User: Which surface of the target does this nanobody cover? The target is a STAS/SEC14 domain-containing protein from Streptosporangiales.

Target: MGNVVDLGRWPLVTASQNGRLTVEEANRLNSGMLEVLARARAENRRFAVVVDQRERQAPEKGALEIIHTFWSEREAEIADWCVGYVSVVATPSLADLVENPGPGGLTVLGTVDYDAAVLWAADRLAVTEPA

Starting nanobody: EVQLVESGGGLVQPGGSLTLSCAASGFDIEVFALAWYRQAPGKKRELVAGINDYWFTRYADSVKGRFTISRDNAKNSVYLQMNSLRAEDTAVYYCAAFHTVRGELDVPEDYWGQGTLVTVSS

Predicted starting complex, target first:
């Protein structure tokens, strides 16, 4: 259903990166992650992320670089607040490229199974509590 | 037409460094995951390093901390920086590209280069 970040299950953050990712949508995804980080700080609450990428299409040129630039600037902070980040992808070969540790030491998982991803993220939240 | 061409292989002493390059032509790497594999004589081809189109990376345990994969979509190229080389790193190194999107690319599932030889010896 497009490229969105949804906080309705906070502190489980769900997002999708399906369909064509435009530059405008990349900027909106980045703004969504800023909101997530701000909420984590305000509530002193760590979060987990599930990103559904199973039906992504070729992005607009430059859109992925906008995502990459944002993450590279904030990878340590994201890793401090995000207890698990799981990418749900179309094939096992793509899943195999998602390996721990992720950027900034982030705990990551790649999988083709959305339900397994949600369970993994929920488990990360349960076993990883703020001091 | 569609090609991946590796370069930068050669002979190096243990502890030395090399940078492998892989230039793609006939397609844009932006929507591909890219990887370096290697094959020593009599062994199966093994993954050395991979990088997806969101810049997540994966490394074989034997090369972690010594090798770094990177991509430059503007130059349509992927690189492998190899440091602290050991004799067991001797192999033919292959560049590979795997499409990452559903339904928008009418391309073969995988593209492979012809390989570049890296020899690490005293």
């Amino acid at each position: 259903m497009g490229n969105v970040v949804d906080l309705g299950r906070w502190p489980l953050v769900t997002a999708s990166q399906n369909g064509r990712l435009t530059v405008e949508e990349a900027n909106r995804l980045n703004s969504g992650m800023l909101e997530v980080l701000a909420r984590a700080r305000a509530e002193n609450r760590r979060f987990a992320v599930v990103v559904d990428q199973r039906e992504r299409q070729a992005p607009e040129k430059g859109a992925l670089e906008i995502i990459h630039t944002f993450w590279s600037e904030r990878e340590a902070e994201i890793a401090d607040w995000c207890v698990g980040y799981v990418s749900v992808v179309a094939t096992p070969s793509l899943a195999d490229l998602v390996e721990n540790p992720g950027p900034g030491g982030l705990t990551v998982l790649g999988t083709v199974d959305y339900d397994a991803a949600v369970l993994w993220a929920a488990d990360r939240l349960a076993v990883t509590e703020p001091a | 037409e569609v090609q991946l061409v590796e370069s930068g292989g050669g002979l190096v002493q243990p502890g030395g460094s090399l940078t492998l390059s892989c230039a793609a032509s006939g397609f844009d790497i932006e929507v591909f995951a890219l990887a370096w594999y290697r094959q020593a004589p009599g062994k199966k081809r093994e993954l050395v390093a991979g990088i997806n189109d969101y810049w997540f990376t994966r490394y074989a345990d034997s090369v972690k901390g010594r090798f770094t994969i990177s991509r430059d979509n503007a130059k349509n190229s992927v690189y492998l920086q190899m440091n602290s080389l050991r004799a067991e790193d001797t192999a033919v190194y292959y560049c590979a590209a795997f499409h990452t999107v559903r339904g928008e690319l009418d391309v073969p599932e995988d593209y492979w280069g012809q390989g570049t030889l890296v020899t690490v010896s005293s």

Reply: It covers the target's loop around Arg56, a helix bearing Leu64, Ile67 and His68, and a patch around Leu97 and Glu99, mainly through CDR2 and CDR3. Numbering is sequential along each chain, not an antibody scheme. All structures and binding outcomes here are computed, not measured.

User: Good or bad for predicted binding: V31W/G50L/F56I?

Reply: Binder Val31 rests on target Ala58 and Pro59, Gly50 grazes Leu97, and Phe56 lies against Tyr85, Val98 and Pro103. The prediction is very bad, so the start remains the running best. The mutant cannot be placed reliably, leaving crowding by tryptophan or leucine only a guess.

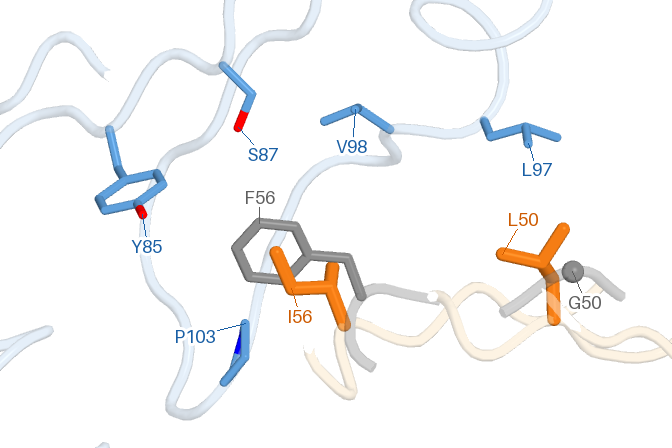
F56I and G50L near target Tyr85, Leu97, Val98 and Pro103, with old side chains gray, new ones orange and target residues blue. Only one of the repeated predictions is pictured each time, with dashes for its possible hydrogen bonds; some don't hold up in repeat predictions, and the text doesn't count them.

User: Is R58N/V101E/R102E predicted to bind more strongly or more weakly?

Reply: Binder Arg58 hydrogen-bonds to the target's Asp96 backbone, Val101 touches target Arg56 and Gln57, and Arg102 pairs backbones with Arg56. Much more weakly, by prediction. No dependable structure emerges, though a shift toward negative charge may suit the target's Glu55, Asp96 and Glu99 poorly.

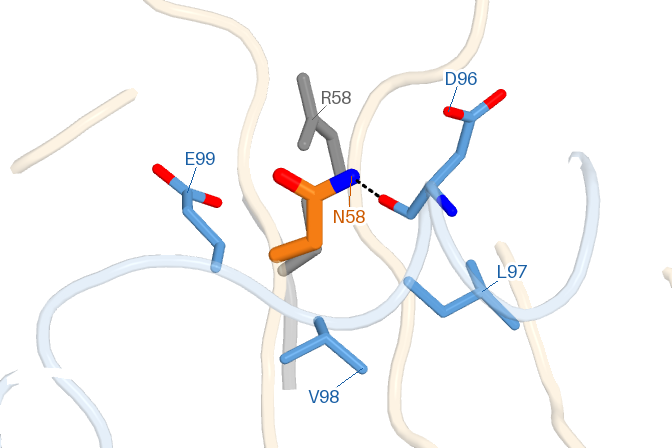
R58N beside target Asp96, Leu97 and Glu99.

User: I'm worried F56M/V101E/E104N might wreck binding. Should I be?

Reply: Binder Phe56 meets the target's Val98 patch, while Val101 and Glu104 touch target Gln57. Yes, binding is predicted to worsen. The mutant's placement is uncertain, so contacts cannot say which mutation matters.

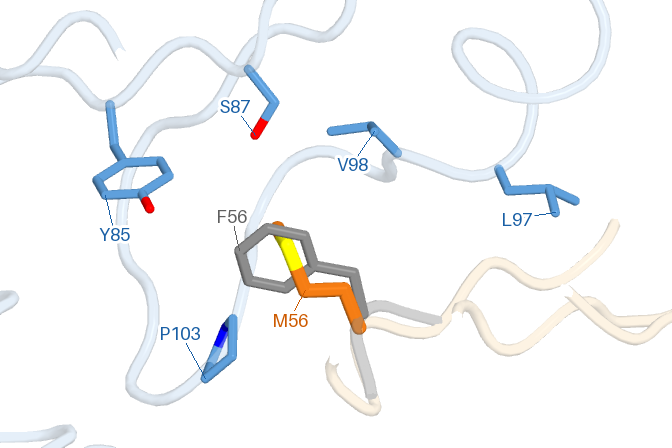
F56M near target Tyr85, Val98 and Pro103.

User: Imagine the running best with only V31D/F32Y/N52D changed. How would its affinity compare?

Reply: Binder Val31 sits on target Ala58 and Pro59, Asn52 touches target Leu97, and Phe32 has no stable partner. Expected affinity is lower. There is no trustworthy model of this complex, but a carboxylate beside nonpolar Leu97 could be costly.

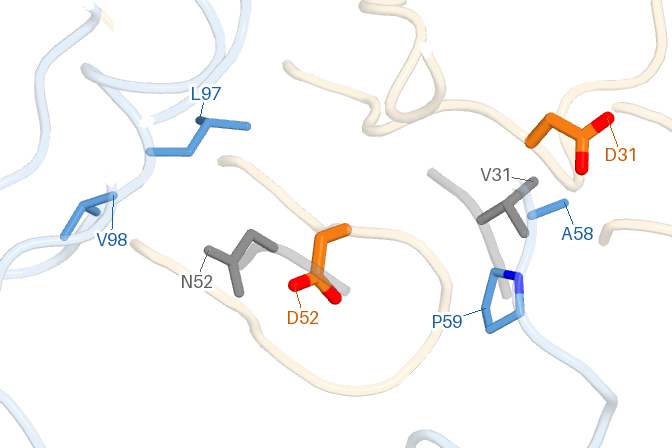
V31D and N52D with target Ala58, Pro59 and Leu97.

User: Is N52D/Y54F/W55G good or bad for modelled binding?

Reply: Binder Asn52 touches target Leu97, Tyr54 hydrogen-bonds to Gln17, and Trp55 covers Leu64, Glu65 and His68. Bad, in the prediction. Phe54 still lies against the target helix but lacks the hydroxyl for Gln17, Asp52 lets go of Leu97, and Gly55 only skims His68. Losing the hydroxyl's bond or the Leu97 contact may contribute, though neither is isolated.

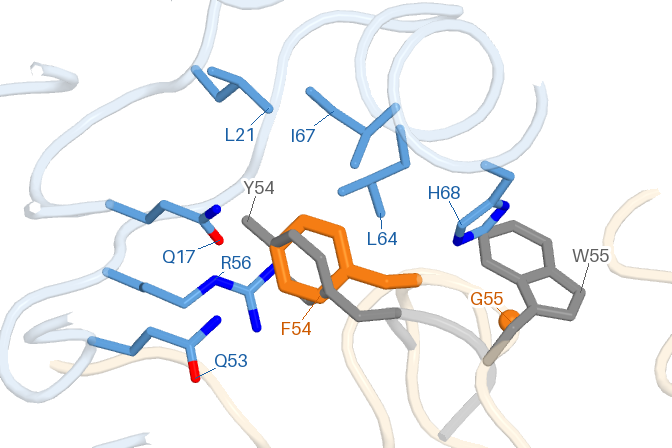
Y54F and W55G among target Gln17, Arg56, Leu64, Ile67 and His68.

User: Pick the word for predicted binding with F56T/T100D/R102T: stronger or weaker?

Reply: Binder Phe56 contacts target Tyr85, Val98 and Pro103, while Thr100 and the Arg102 backbone hydrogen-bond to target Arg56. Weaker is the prediction. Asp100 gains a salt bridge to Arg56 and Thr102 keeps the backbone pairing, but Thr56 holds no lasting contact. The lost aromatic packing may outweigh the new charge pair.

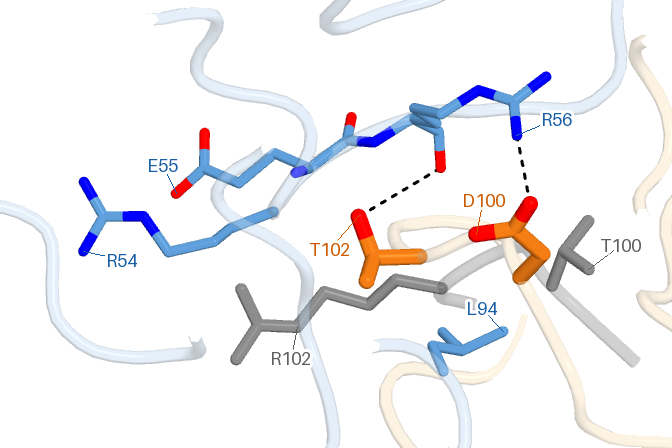
R102T and T100D near target Glu55, Arg56 and Leu94.

User: Should I worry that Y54Q/W55R/E104V might spoil binding?

Reply: Binder Tyr54 and Trp55 lean on the target's Leu64 helix, and Glu104 on Gln57. Yes, predicted binding falls sharply, and the start is still the running best. With no reliable arrangement to inspect, I can only infer that polar replacements cover that helix poorly.

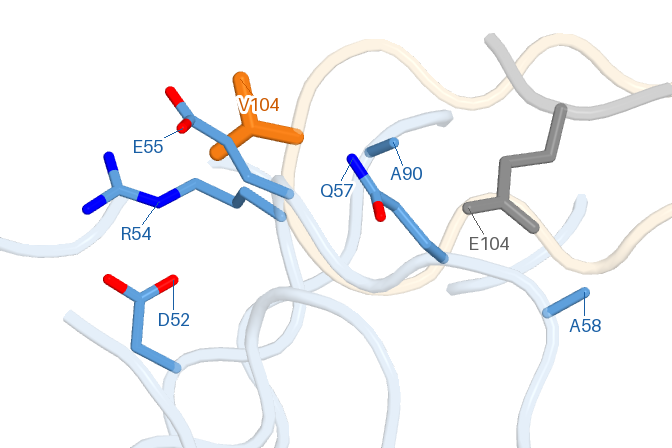
E104V, with the mutant laid onto the earlier design's pose, near target Glu55, Gln57 and Ala58.

User: Suppose only R58K/H99L/V107E differs from the running best. What happens to affinity?

Reply: Binder Arg58 bonds to the target's Asp96 backbone and touches Leu97 and Glu99. Binder His99 grazes target Leu94, and Val107 has no regular contact. Predicted affinity is higher, making this the running best. Lys58 keeps those contacts and also nestles against Asp96, while binder Val101 reaches target Ala58. Leu99 and Glu107 add no contacts but could act through loop shape, so lysine alone cannot take the credit.

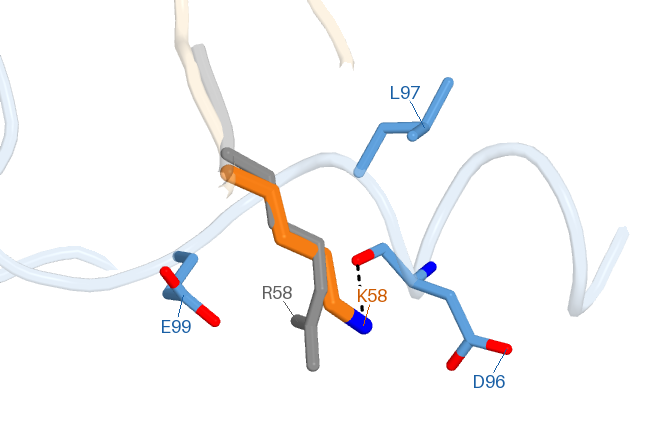
R58K against target Asp96, Leu97 and Glu99.

User: Good or bad for computed binding: E30R/D53N/V101G?

Reply: Binder Glu30 brushes the target loop around Lys61, Asp53 forms a salt bridge with Arg56, and Val101 lies along Arg56, Gln57 and Ala58. Very bad, as computed. Asn53 offers Arg56 only a hydrogen bond, Gly101 gives up nearly all the packing, and Arg30 meets the like-charged Lys61. Binder Arg102 also loses its salt bridge to target Glu55. Any of these could hurt.

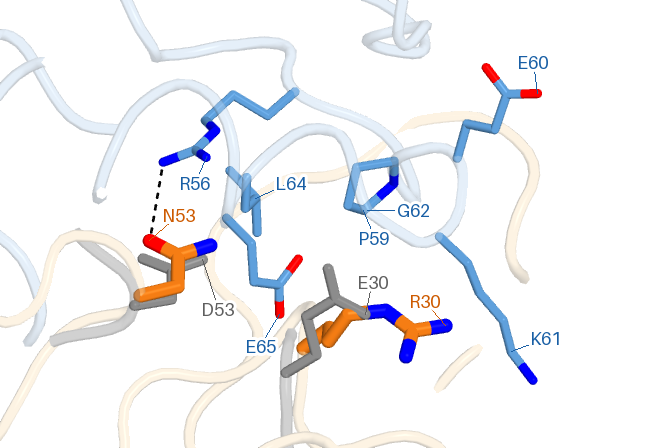
E30R and D53N near target Arg56, Lys61 and Leu64.

User: Stronger or weaker in the predictions: V31T/W55G/L105D?

Reply: Binder Val31 touches target Ala58 and Pro59, Trp55 spans Leu64, Glu65 and His68, and Leu105 has no consistent partner. Predicted binding is stronger, and all three mutations carry forward. Thr31 keeps Ala58, Gly55 hardly reaches His68, and Asp105 remains unengaged. Elsewhere, binder Tyr54 gains a hydrogen bond to target Gln53, Glu30 pairs with Lys61, and Leu47 meets Leu97, although binder Lys64 loses its bridge to Glu99. Perhaps removing the bulky tryptophan lets CDR2 settle differently, but that change is not isolated.

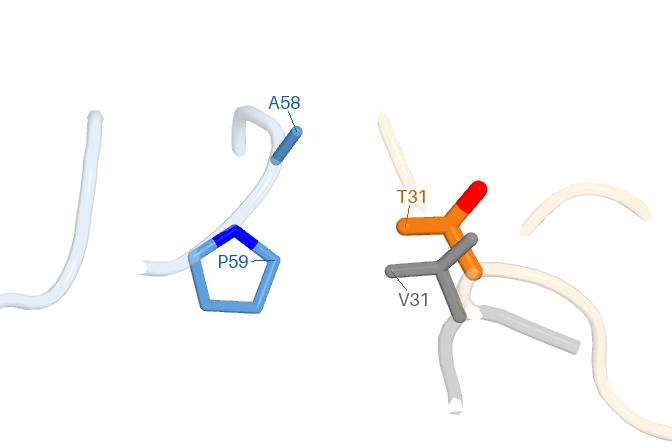
V31T beside target Ala58 and Pro59.

User: Could Y54D wreck binding?

Reply: Binder Tyr54 now hydrogen-bonds to target Gln17, Gln53 and Arg56 and presses against Arg56, Leu64 and Ile67. Yes, binding is predicted to be far worse. Asp54 retains only Leu64, and binder Glu30 loses its bridge to Lys61. A short, charged side chain probably cannot both cover the nonpolar surface and reach the polar partners.

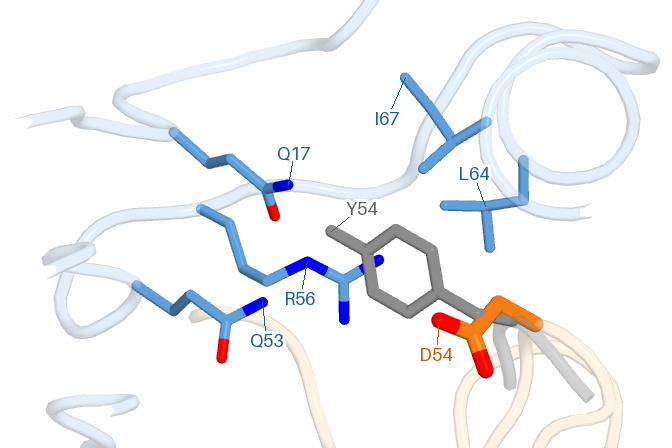
Y54D among target Gln17, Gln53, Arg56, Leu64 and Ile67.

User: Picture the running best with just T100S. How would affinity compare?

Reply: Binder Thr100 hydrogen-bonds to target Arg56 through both backbone and side chain. Modelled affinity is higher, so this becomes the running best. Ser100 keeps only the backbone bond, while binder Tyr54 regains packing against target Gln17 and Lys64 its bridge to Glu99. Shedding a methyl group may ease the fit across the interface.

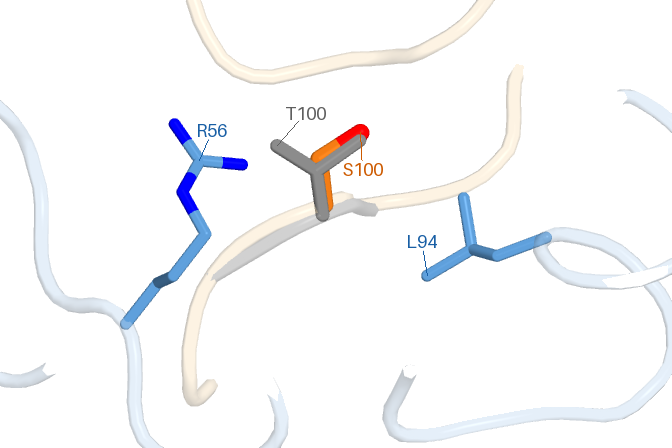
T100S near target Arg56 and Leu94.

User: Would Y54W/F56L/L99V be good or bad for predicted binding?

Reply: Binder Tyr54 bonds to target Gln17, Gln53 and Arg56, Phe56 now rests on His68, Trp71 and Pro103, and Leu99 skims Leu94. The prediction is very bad. Trp54 lies on Leu64, Glu65 and His68, bonding to His68 instead of tyrosine's partners. Leu56 only brushes His68, and Val99 stays marginal. The larger ring probably does not fit tyrosine's site, and losing phenylalanine may add to the cost.

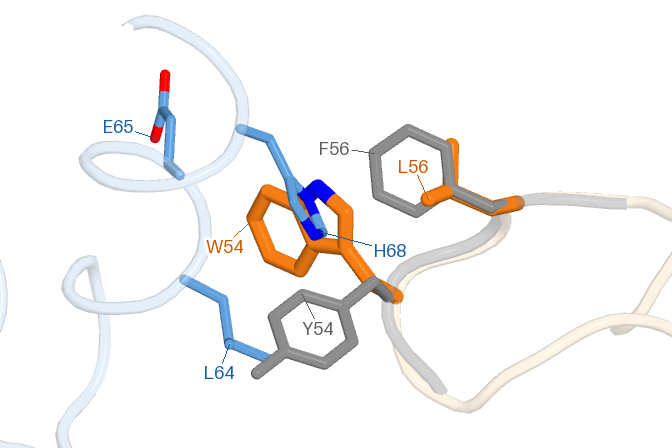
Y54W and F56L, with the old binder laid onto the new pose, near target Leu64, Glu65 and His68.

User: Which word fits expected binding with Y54I, stronger or weaker?

Reply: This replaces the same binder tyrosine, which links the target's Leu64 and Ile67 to Gln17, Gln53 and Arg56. Far weaker, by prediction. Ile54 touches Leu64 and makes a backbone bond to His68, while binder Gly55 loses its own bond there. Hydrophobicity alone seems insufficient at this position.

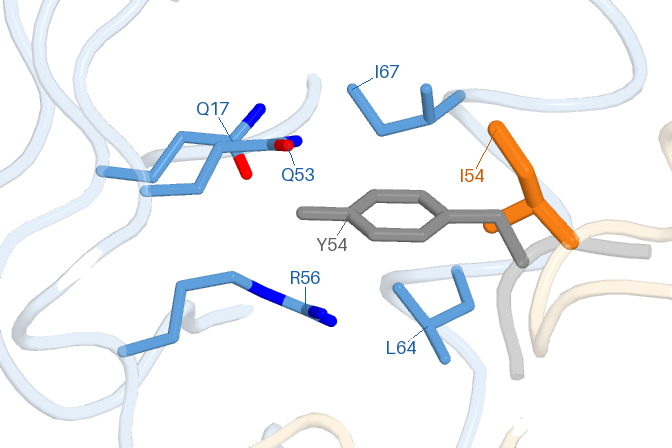
Y54I among target Gln17, Gln53, Arg56, Leu64 and Ile67.

User: I'm uneasy about what T31D/K58R/S100T might do to binding. Should I be?

Reply: Binder Thr31 touches target Ala58, Lys58 engages Asp96, Leu97 and Glu99, and Ser100's backbone bonds to Arg56. No, predicted binding seems about unchanged, and the running best stays. Binder Arg58 adds a bond to the target's Glu99 backbone and Thr100 one to Arg56, but Asp31 makes only glancing contact, and binder Tyr59 and Lys64 lose their links to Glu99. Gains and losses may cancel.

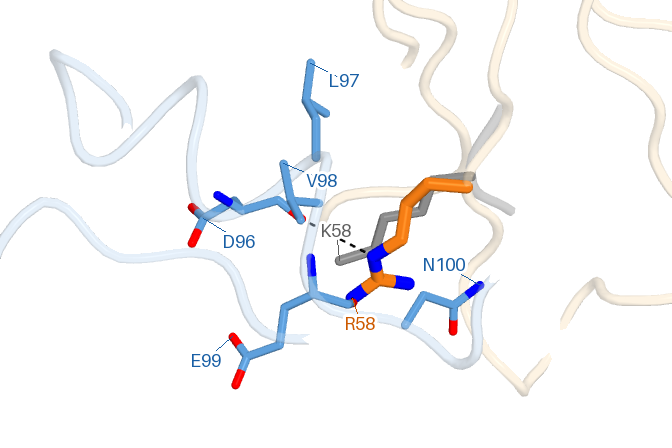
K58R beside target Asp96, Leu97, Glu99 and Asn100.

User: Which design is best overall, and what does this target want?

Reply: The best carries V31T/W55G/R58K/H99L/T100S/L105D/V107E. It is predicted to bind far better than the start, with a confidently modelled interface.

Final nanobody: EVQLVESGGGLVQPGGSLTLSCAASGFDIETFALAWYRQAPGKKRELVAGINDYGFTKYADSVKGRFTISRDNAKNSVYLQMNSLRAEDTAVYYCAAFLSVRGEDDEPEDYWGQGTLVTVSS

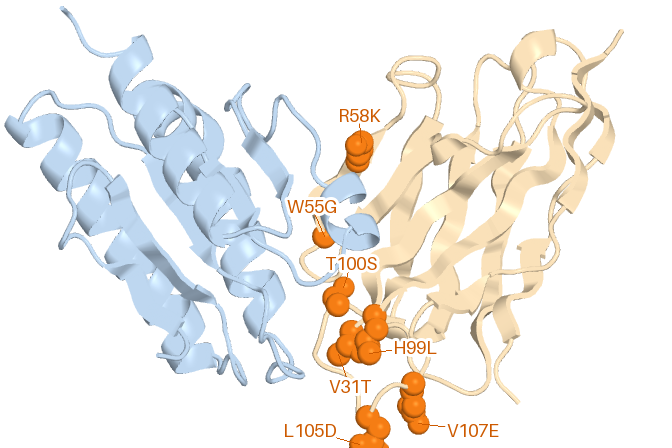
The final complex, with the target pale blue, the binder pale orange and side chains that differ from the start as orange spheres.

The predictions most clearly favor tyrosine at binder position 54, where it covers target Leu64 and Ile67 and hydrogen-bonds to Gln17, Gln53 and Arg56. They also favor serine over threonine at 100, when that is the only change.

Evidence from combined mutations is less certain. Along the target's Arg56 loop, it favors the binder's acidic Asp53, nonpolar Val101 and basic Arg102, which pairs with target Glu55. It favors aromatic Phe56 against target His68, Trp71 and Pro103, and a basic residue at binder position 58 beside target Asp96 and Glu99. Binder position 55 can do without a side chain.

The predictions argue against replacing Tyr54 or Phe56, stripping away the packing at 101, or putting acidic residues at 52 or 101. An added salt bridge or hydrogen bond does not by itself ensure better predicted binding.